The target is an AraC-type helix-turn-helix transcription regulator with a ligand-binding domain, from an unclassified Mesorhizobium. The sequence used here may be just one domain of the protein.

Target sequence: MHLSTMSVPPRDRLGTWLEFYGQKLFNLEIEPFGDEPFRADVTLRSLPGVSLSTGARSNAHYRIRQQHLKNAGDMVMLIAVLAGRGRSVQRNREALTLPGQAVMMLTSEPAIHTLVDSGRYLSLYVPRAALASIAPGFDRPLVSSIDAGREALRLLIGYACMINNAGALASPELQLGLAAHIQDLLALTLADNGEAVEIARGRGLRAARLPQFRR

The site takes in the target's N-terminal strand, a helical stretch from Asp12 to Phe26, and neighbouring strands and loops. The binder, a 67-residue miniprotein, meets it mainly through a short first strand and its second helix.

Starting binder: LHVDIGDAFDEEDLEQIRRVARRAASKGDLTPRERQRRVNSAIALLFRDKIFGVKEEVDRQIAELLK

Folding the sequences together gives this model.
Amino acid sequence: MHLSTMSVPPRDRLGTWLEFYGQKLFNLEIEPFGDEPFRADVTLRSLPGVSLSTGARSNAHYRIRQQHLKNAGDMVMLIAVLAGRGRSVQRNREALTLPGQAVMMLTSEPAIHTLVDSGRYLSLYVPRAALASIAPGFDRPLVSSIDAGREALRLLIGYACMINNAGALASPELQLGLAAHIQDLLALTLADNGEAVEIARGRGLRAARLPQFRR
Amino acid sequence: LHVDIGDAFDEEDLEQIRRVARRAASKGDLTPRERQRRVNSAIALLFRDKIFGVKEEVDRQIAELLK
Repeated sequence: MHLSTMSVPPRDRLGTWLEFYGQKLFNLEIEPFGDEPFRADVTLRSLPGVSLSTGARSNAHYRIRQQHLKNAGDMVMLIAVLAGRGRSVQRNREALTLPGQAVMMLTSEPAIHTLVDSGRYLSLYVPRAALASIAPGFDRPLVSSIDAGREALRLLIGYACMINNAGALASPELQLGLAAHIQDLLALTLADNGEAVEIARGRGLRAARLPQFRR
Repeated sequence: LHVDIGDAFDEEDLEQIRRVARRAASKGDLTPRERQRRVNSAIALLFRDKIFGVKEEVDRQIAELLK
């Protein structure tokens, strides 16, 4: 699904985005800041067990408040910065996210995700239970910047962006395979040791055991 | 807001969007802009269910659009 405010008069862009994206789609509060005209141009895709969003967005605060939790899904969201800066707050933790970095937060708890700059951002949504099954201890890196030097993160971002922009994906078998690849790349990105790698290998999605490397 | 749904929805979801569109078209007191807002709301809500698996809440909110 492709969403664009670019054909909307500037005075109507924000109110339309608040209603569609904020209230109806994501059930959260959006607070823009600064003096630039509001813009958003995003592509959204839902695969079995994985949802993706990529695109350009104006600087704003995206807030999950207490009132939003009543009707929220139980998801992990990973937000990567492609261009610009992100700031995330949840569980009394704070992270700055630079281009090529990512942060994880829960949709089931109050949160602030700030797009500090008008930029390009990737969002990835996975059911919390699905992630817990393939990456035990995934909640340790919550609200902590995942470094751009992580090879698995770079592959995850590249793969997710390619899929989100690939156009029509009619094959259910292909969609299942792509979603499983994204989940395995996410598990590798979160791997603090060999345990997450061994669990993901047990799913039969990798042909060979990964070599042990120094961090 | 320009919304291109492409292949984002199955036929059941599309029929639900069509029901909202038909209901909004039958209400003589709605402006074209307000009719489009109801259709856009159904699109957003149905896609929210795909992301979060919140079917019961989405169905409740879609029912409000139909009255």

All structures and binding outcomes described here are computed rather than measured. Each round makes substitutions in the best design so far, called the template.

The first round changes binder Leu1 to His, and the predicted complex weakens greatly. In its loop at the chain's start, leucine lies against target Thr5, Thr16, Trp17 and Phe20. Histidine gives up this packing for a backbone hydrogen bond to target Ser7, apparently a poor exchange on a largely nonpolar patch. Leu1 stays.

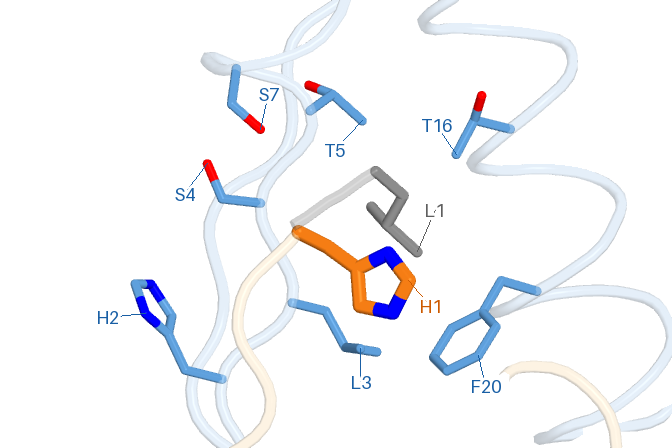
Binder Leu1 to His near target Thr5, Ser7, Thr16 and Phe20, with the old side chain gray, the new one orange and target residues blue. The close-ups each come from a single predicted structure, whose polar contacts are dashed; a bond that most other predictions lack is treated as absent in the text.

Next, Asp4 to Tyr confers much poorer predicted binding than the template. Asp4, in the binder's strand, pairs backbone to backbone with target His2. The variant has no reliable placement on the target, and a backbone bond does not explain why this side chain matters. The substitution is dropped.

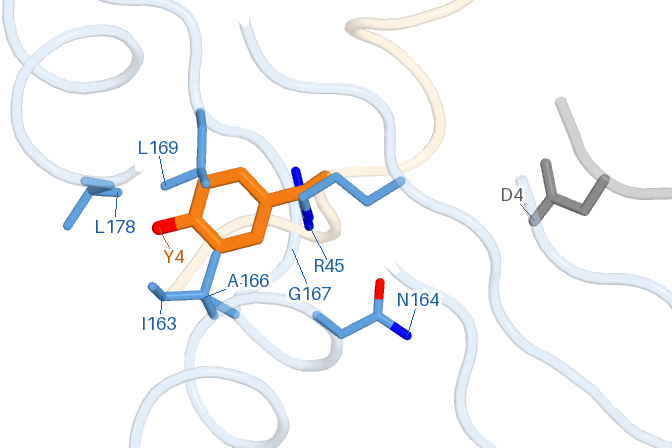
Asp4 to Tyr, overlaid on the template's pose, near target Arg45, Asn164 and Leu169.

With Glu57 to Ile, the binder is expected to hold the target far less firmly. Glu57, in the third helix, rests against target Asn71, whereas the variant cannot be positioned with confidence. A branched hydrocarbon may be ill suited to this polar neighbour, and glutamate is kept.

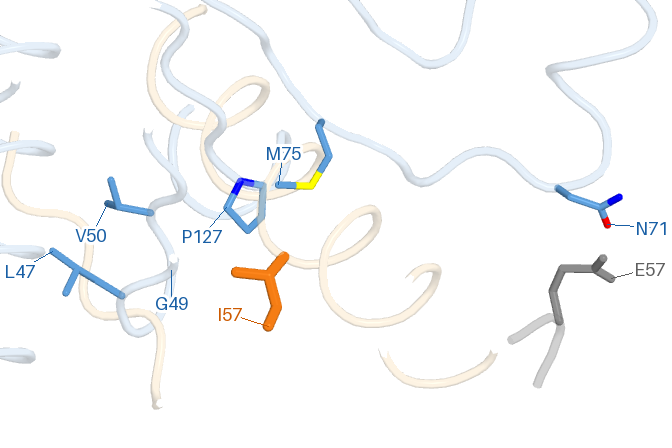
Asp-free side-chain close-up of Glu57 to Ile, overlaid on the template's pose, near target Asn71 and Met75.

For Asp7 to Glu together with Phe52 to Leu, predicted affinity declines steeply. Asp7, in a loop, touches target Ala168 and hydrogen-bonds to the backbone of Leu169. Phe52, in the second helix, nestles among target Phe26, Gly73, Met75, Thr107 and Tyr125. No dependable pose emerges, and this round cannot separate the effects of lengthening the acid and removing the ring. Neither is retained.

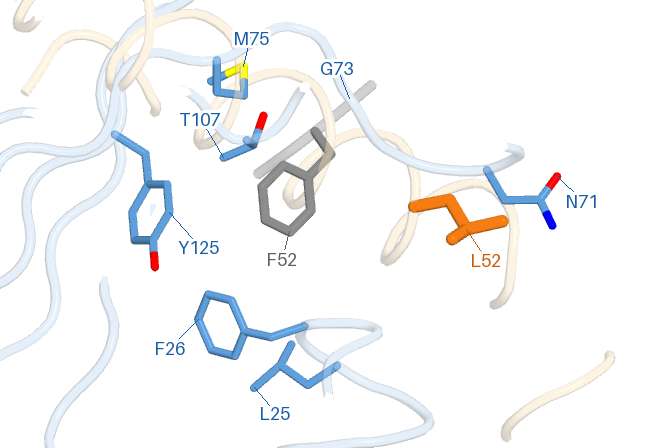
Phe52 to Leu, overlaid on the template's pose, among target Phe26, Met75, Thr107 and Tyr125.

Owing to Thr31 to Ser and Ile43 to Tyr, the modelled complex strengthens. Loop position 31 makes no lasting target contact with either residue. In the second helix, Ile43 only grazes target Met1 and Phe20, while tyrosine settles against Phe20, and binder Phe9 now reaches target Met1. Added aromatic packing is a plausible cause, although neither substitution is tested alone. Both enter the template.

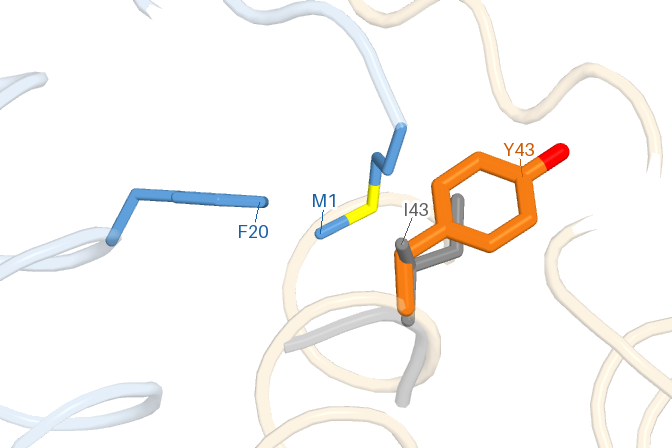
Ile43 to Tyr beside target Met1 and Phe20.

Judged against this new template, Arg37 to Tyr sharply diminishes predicted binding. From the second helix, arginine forms a salt bridge with target Glu19. Tyrosine still touches and hydrogen-bonds to Glu19, but carries no positive charge, which probably matters here. Binder Tyr43 also loses target Phe20, and binder Phe52 loses target Thr107. Arg37 remains.

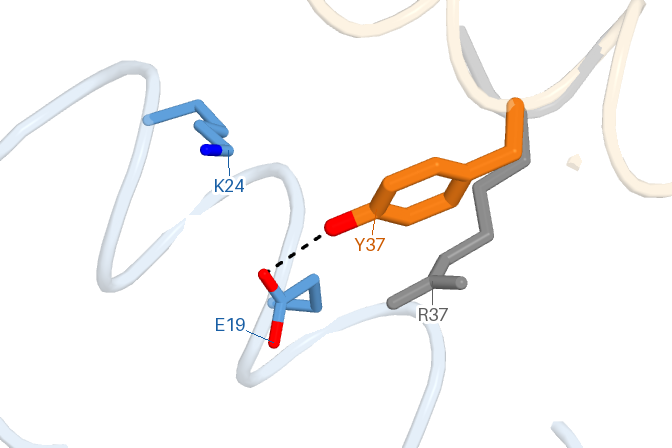
Arg37 to Tyr near target Glu19 and Lys24.

With Leu1 to Trp and Phe52 to Glu, the predicted hold on the target is much looser. Both original residues pack against largely nonpolar surfaces, and the variant finds no convincing pose. Tryptophan may crowd the patch by target Phe20, and glutamate would bring a charge into the pocket by target Phe26. Either could be responsible, and both are discarded.

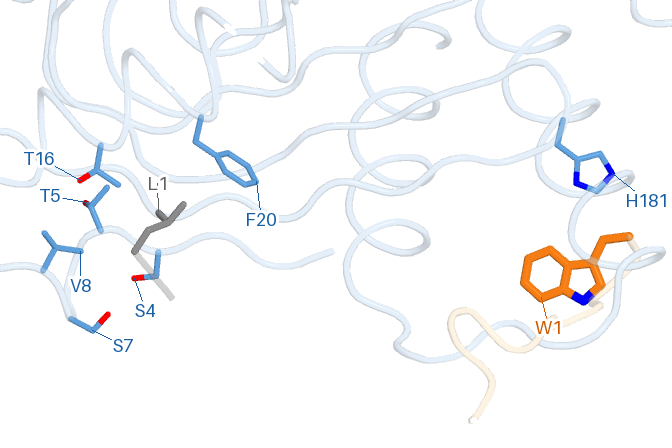
Leu1 to Trp, overlaid on the template's pose, near target Thr5, Thr16 and Phe20.

For Phe52 to Trp alone, computed affinity falls far below the template's. The larger ring keeps most of phenylalanine's neighbours and adds target Ala72, but both it and binder Ile51 lose contact with target Tyr125. The pocket seems sensitive to ring size and shape, so Phe52 is kept.

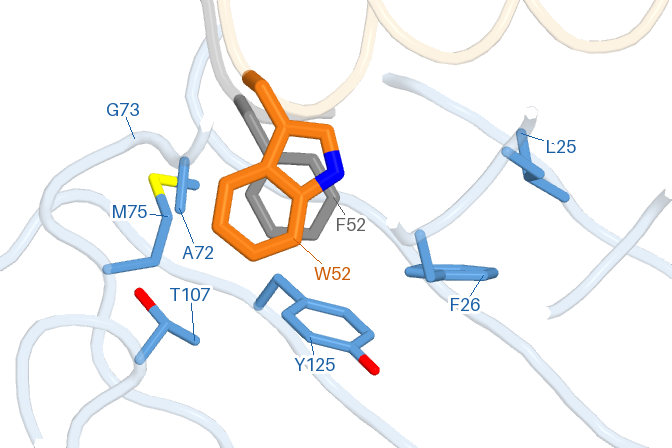
Phe52 to Trp among target Phe26, Ala72, Met75, Thr107 and Tyr125.

Following Leu45 to Asp, the predicted complex weakens markedly. Leucine, in the second helix, lies against target Lys24, and aspartate replaces that contact with a salt bridge. Binder Ser41 and Arg48 gain hydrogen bonds, but binder Ala44, Phe52 and Glu57 lose target Leu25, Tyr125 and Asn71, respectively. Much of a lysine side chain is hydrocarbon, and covering it may be worth more here than pairing with its charge. Leu45 stays.

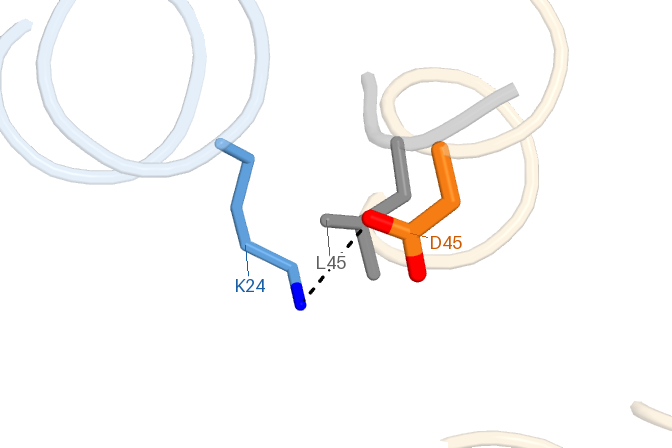
Leu45 to Asp beside target Lys24.

Compared with the template, Phe52 to Leu on its own confers greatly reduced predicted binding. The ring's contacts around target Phe26 and Met75 give way to an uncertain pose. Since smaller leucine and larger tryptophan both fare badly, hydrophobicity alone appears insufficient. This substitution could also account for the earlier loss alongside Asp7 to Glu, leaving position 7 unresolved. The template is unchanged.

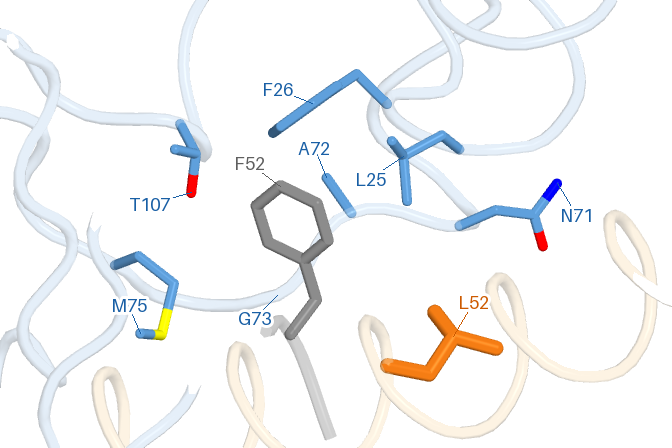
Phe52 to Leu, overlaid on the template's pose, near target Phe26, Gly73, Met75 and Thr107.

With His2 to Glu and Asn40 to Trp, the binder is predicted to hold the target about as firmly as before. In the strand, glutamate preserves the backbone pairing with target Ser4, packs against it and, like histidine, hydrogen-bonds to target Ser7. In the second helix, tryptophan touches target Phe20 as asparagine does. The preserved contacts suggest tolerance, though opposing effects could cancel. The pair is not adopted.

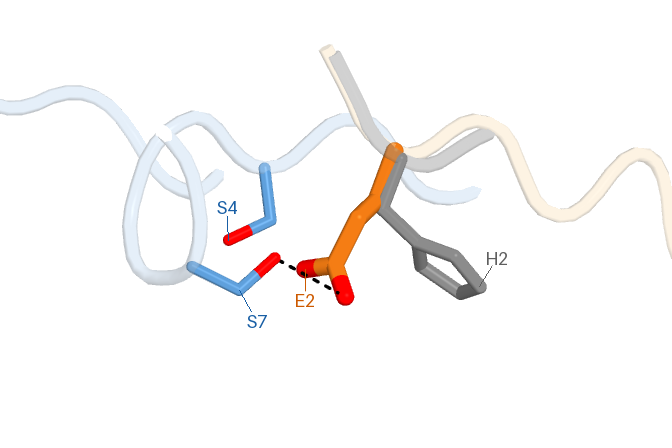
Binder His2 to Glu beside target Ser4 and Ser7.

For Leu1 to Ile combined with Arg37 to Tyr, expected affinity drops a long way. Isoleucine keeps target Thr16 and Phe20 but loses Thr5, while tyrosine touches target Glu19 without a salt bridge. The binder shifts, and its Tyr43 and Phe52 again lose target Phe20 and Thr107. Arg37 to Tyr already does poorly alone, so isoleucine's share is unknown. Neither is carried forward.

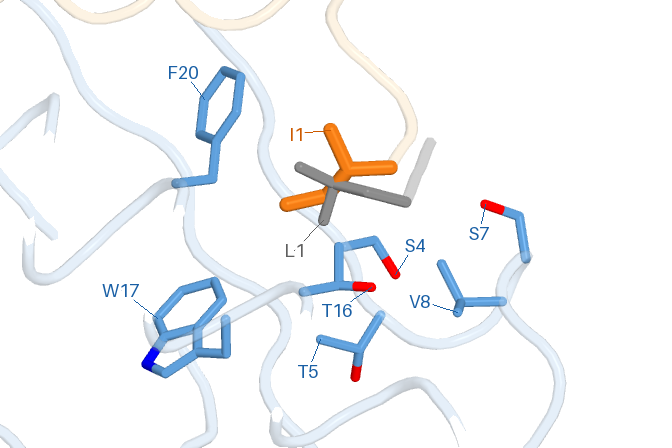
Leu1 to Ile near target Thr5, Thr16, Trp17 and Phe20.

Owing to Phe47 to Val and Arg48 to Tyr, the modelled complex weakens severely. Both sit in the second helix, where Phe47 spans target Met1, Leu25, Leu44, Arg45 and Ser46, and Arg48 lies along target Leu25 and Asn27. The variant has no trustworthy pose. Valine is probably too small to cover the same surface, but tyrosine may contribute to the loss too. Both original residues stay.

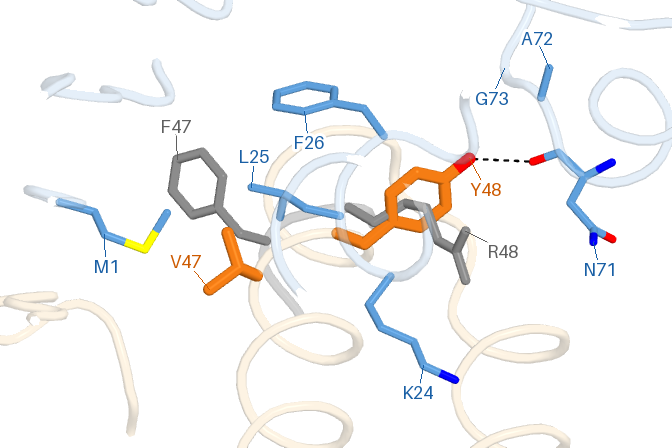
Phe47 to Val and Arg48 to Tyr near target Met1, Leu25, Phe26 and Asn71.

Against the template, Lys50 to Leu confers far weaker predicted binding. This second-helix lysine touches target Ser46 and hydrogen-bonds to it through the backbone. Leucine could in principle make the same bond, so the contacts do little to explain why the variant cannot be placed reliably. Lys50 is retained.

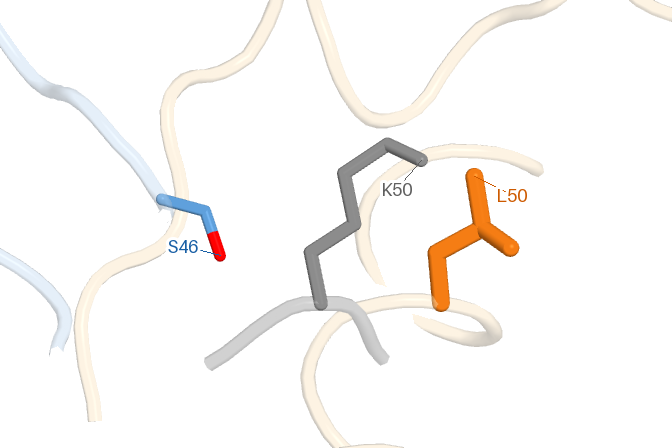
Lys50 to Leu, overlaid on the template's pose, beside target Ser46.

With Leu45 to Asn and Val54 to Ile, the computed grip on the target is much weaker. Leu45 covers target Lys24, whereas Val54, in a loop, only brushes target Asn71, Ala72 and Gly73. The variant's pose is unresolved. A second short polar residue doing poorly at position 45 fits a preference for nonpolar packing, though isoleucine's effect is not isolated. Both are set aside.

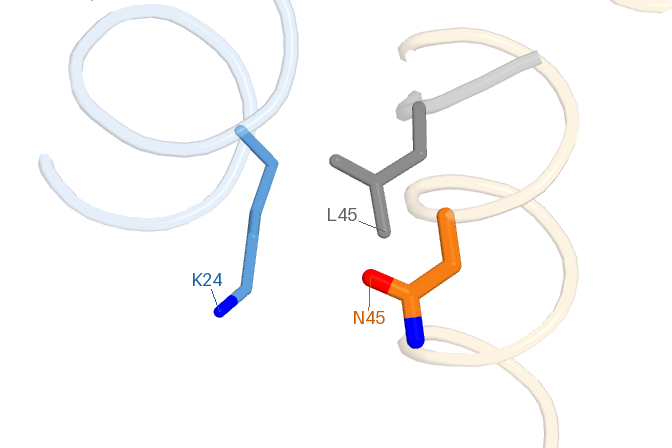
Leu45 to Asn, overlaid on the template's pose, beside target Lys24.

For Val3 to Phe, predicted affinity shows a large decline. From the binder's strand, valine fits against target Met1, Leu3 and Phe20. Phenylalanine keeps Met1 and Leu3, but it loses target Phe20, as do binder Tyr43 and Ala44. The backbone bond from binder His2 to target Ser4 also disappears. The ring seems to wedge this region apart, and Val3 stays.

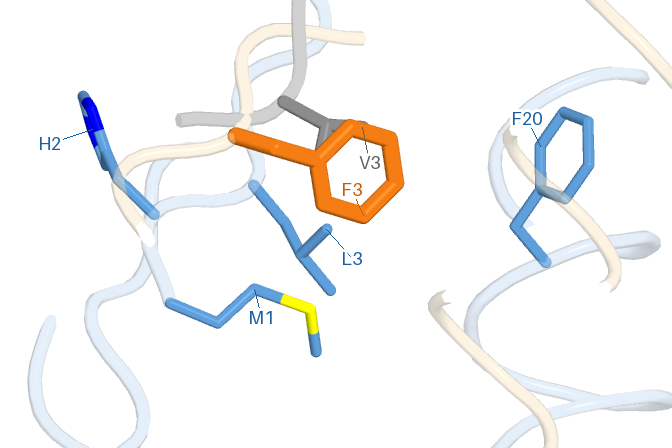
Val3 to Phe among target Met1, His2, Leu3 and Phe20.

Following Asp49 to Asn, the predicted complex strengthens. Neither residue makes a persistent target contact from this second-helix position, but binder Gln61, in the third helix, gains a hydrogen bond to target Lys24. Removing a negative charge may subtly adjust the binder's helices, although the contacts establish no mechanism. The substitution joins the template.

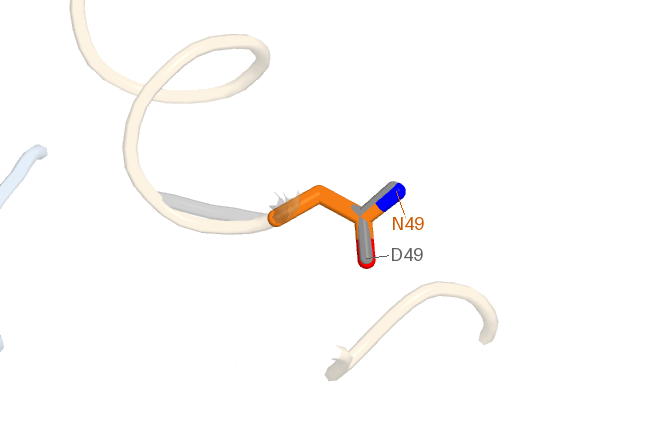
Asp49 to Asn, with no target residue close enough to be drawn.

The best design overall carries Thr31 to Ser, Ile43 to Tyr and Asp49 to Asn. It is predicted to bind far better than the starting binder, with a confidently modelled interface.

Final binder: LHVDIGDAFDEEDLEQIRRVARRAASKGDLSPRERQRRVNSAYALLFRNKIFGVKEEVDRQIAELLK

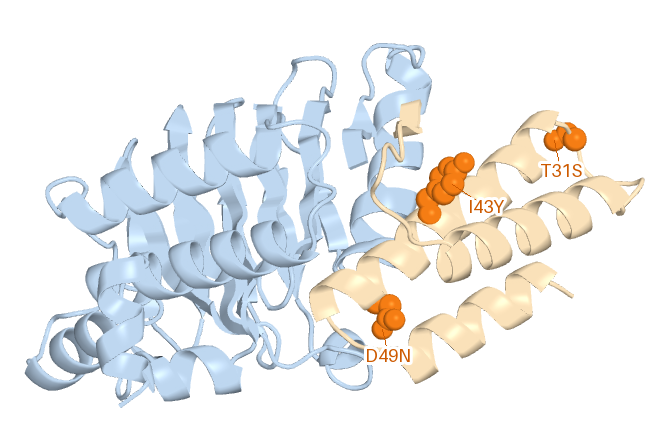
The whole final complex, with the target pale blue, the binder pale orange and side chains that differ from the start shown as orange spheres.

For this target, the predictions favor a binder strand paired with target His2 and Ser4, supported by closely fitting nonpolar side chains. These are leucine at binder position 1 and compact valine at 3, both against target Phe20, leucine at 45 over target Lys24, and phenylalanine at 52 in the pocket by target Phe26 and Tyr125. Tyrosine at 43 and phenylalanine at 47 extend this packing, although their evidence comes from paired substitutions.

Among the binder's polar residues, the predictions favor positively charged Arg37 opposite target Glu19, neutral Asn49, and keeping Asp4, Lys50 and Glu57. Positions 2 and 40 appear more accommodating. They disfavor extra bulk at 3, a smaller or larger substitute for Phe52, and exchanging the packing at 1 or 45 for a hydrogen bond or salt bridge.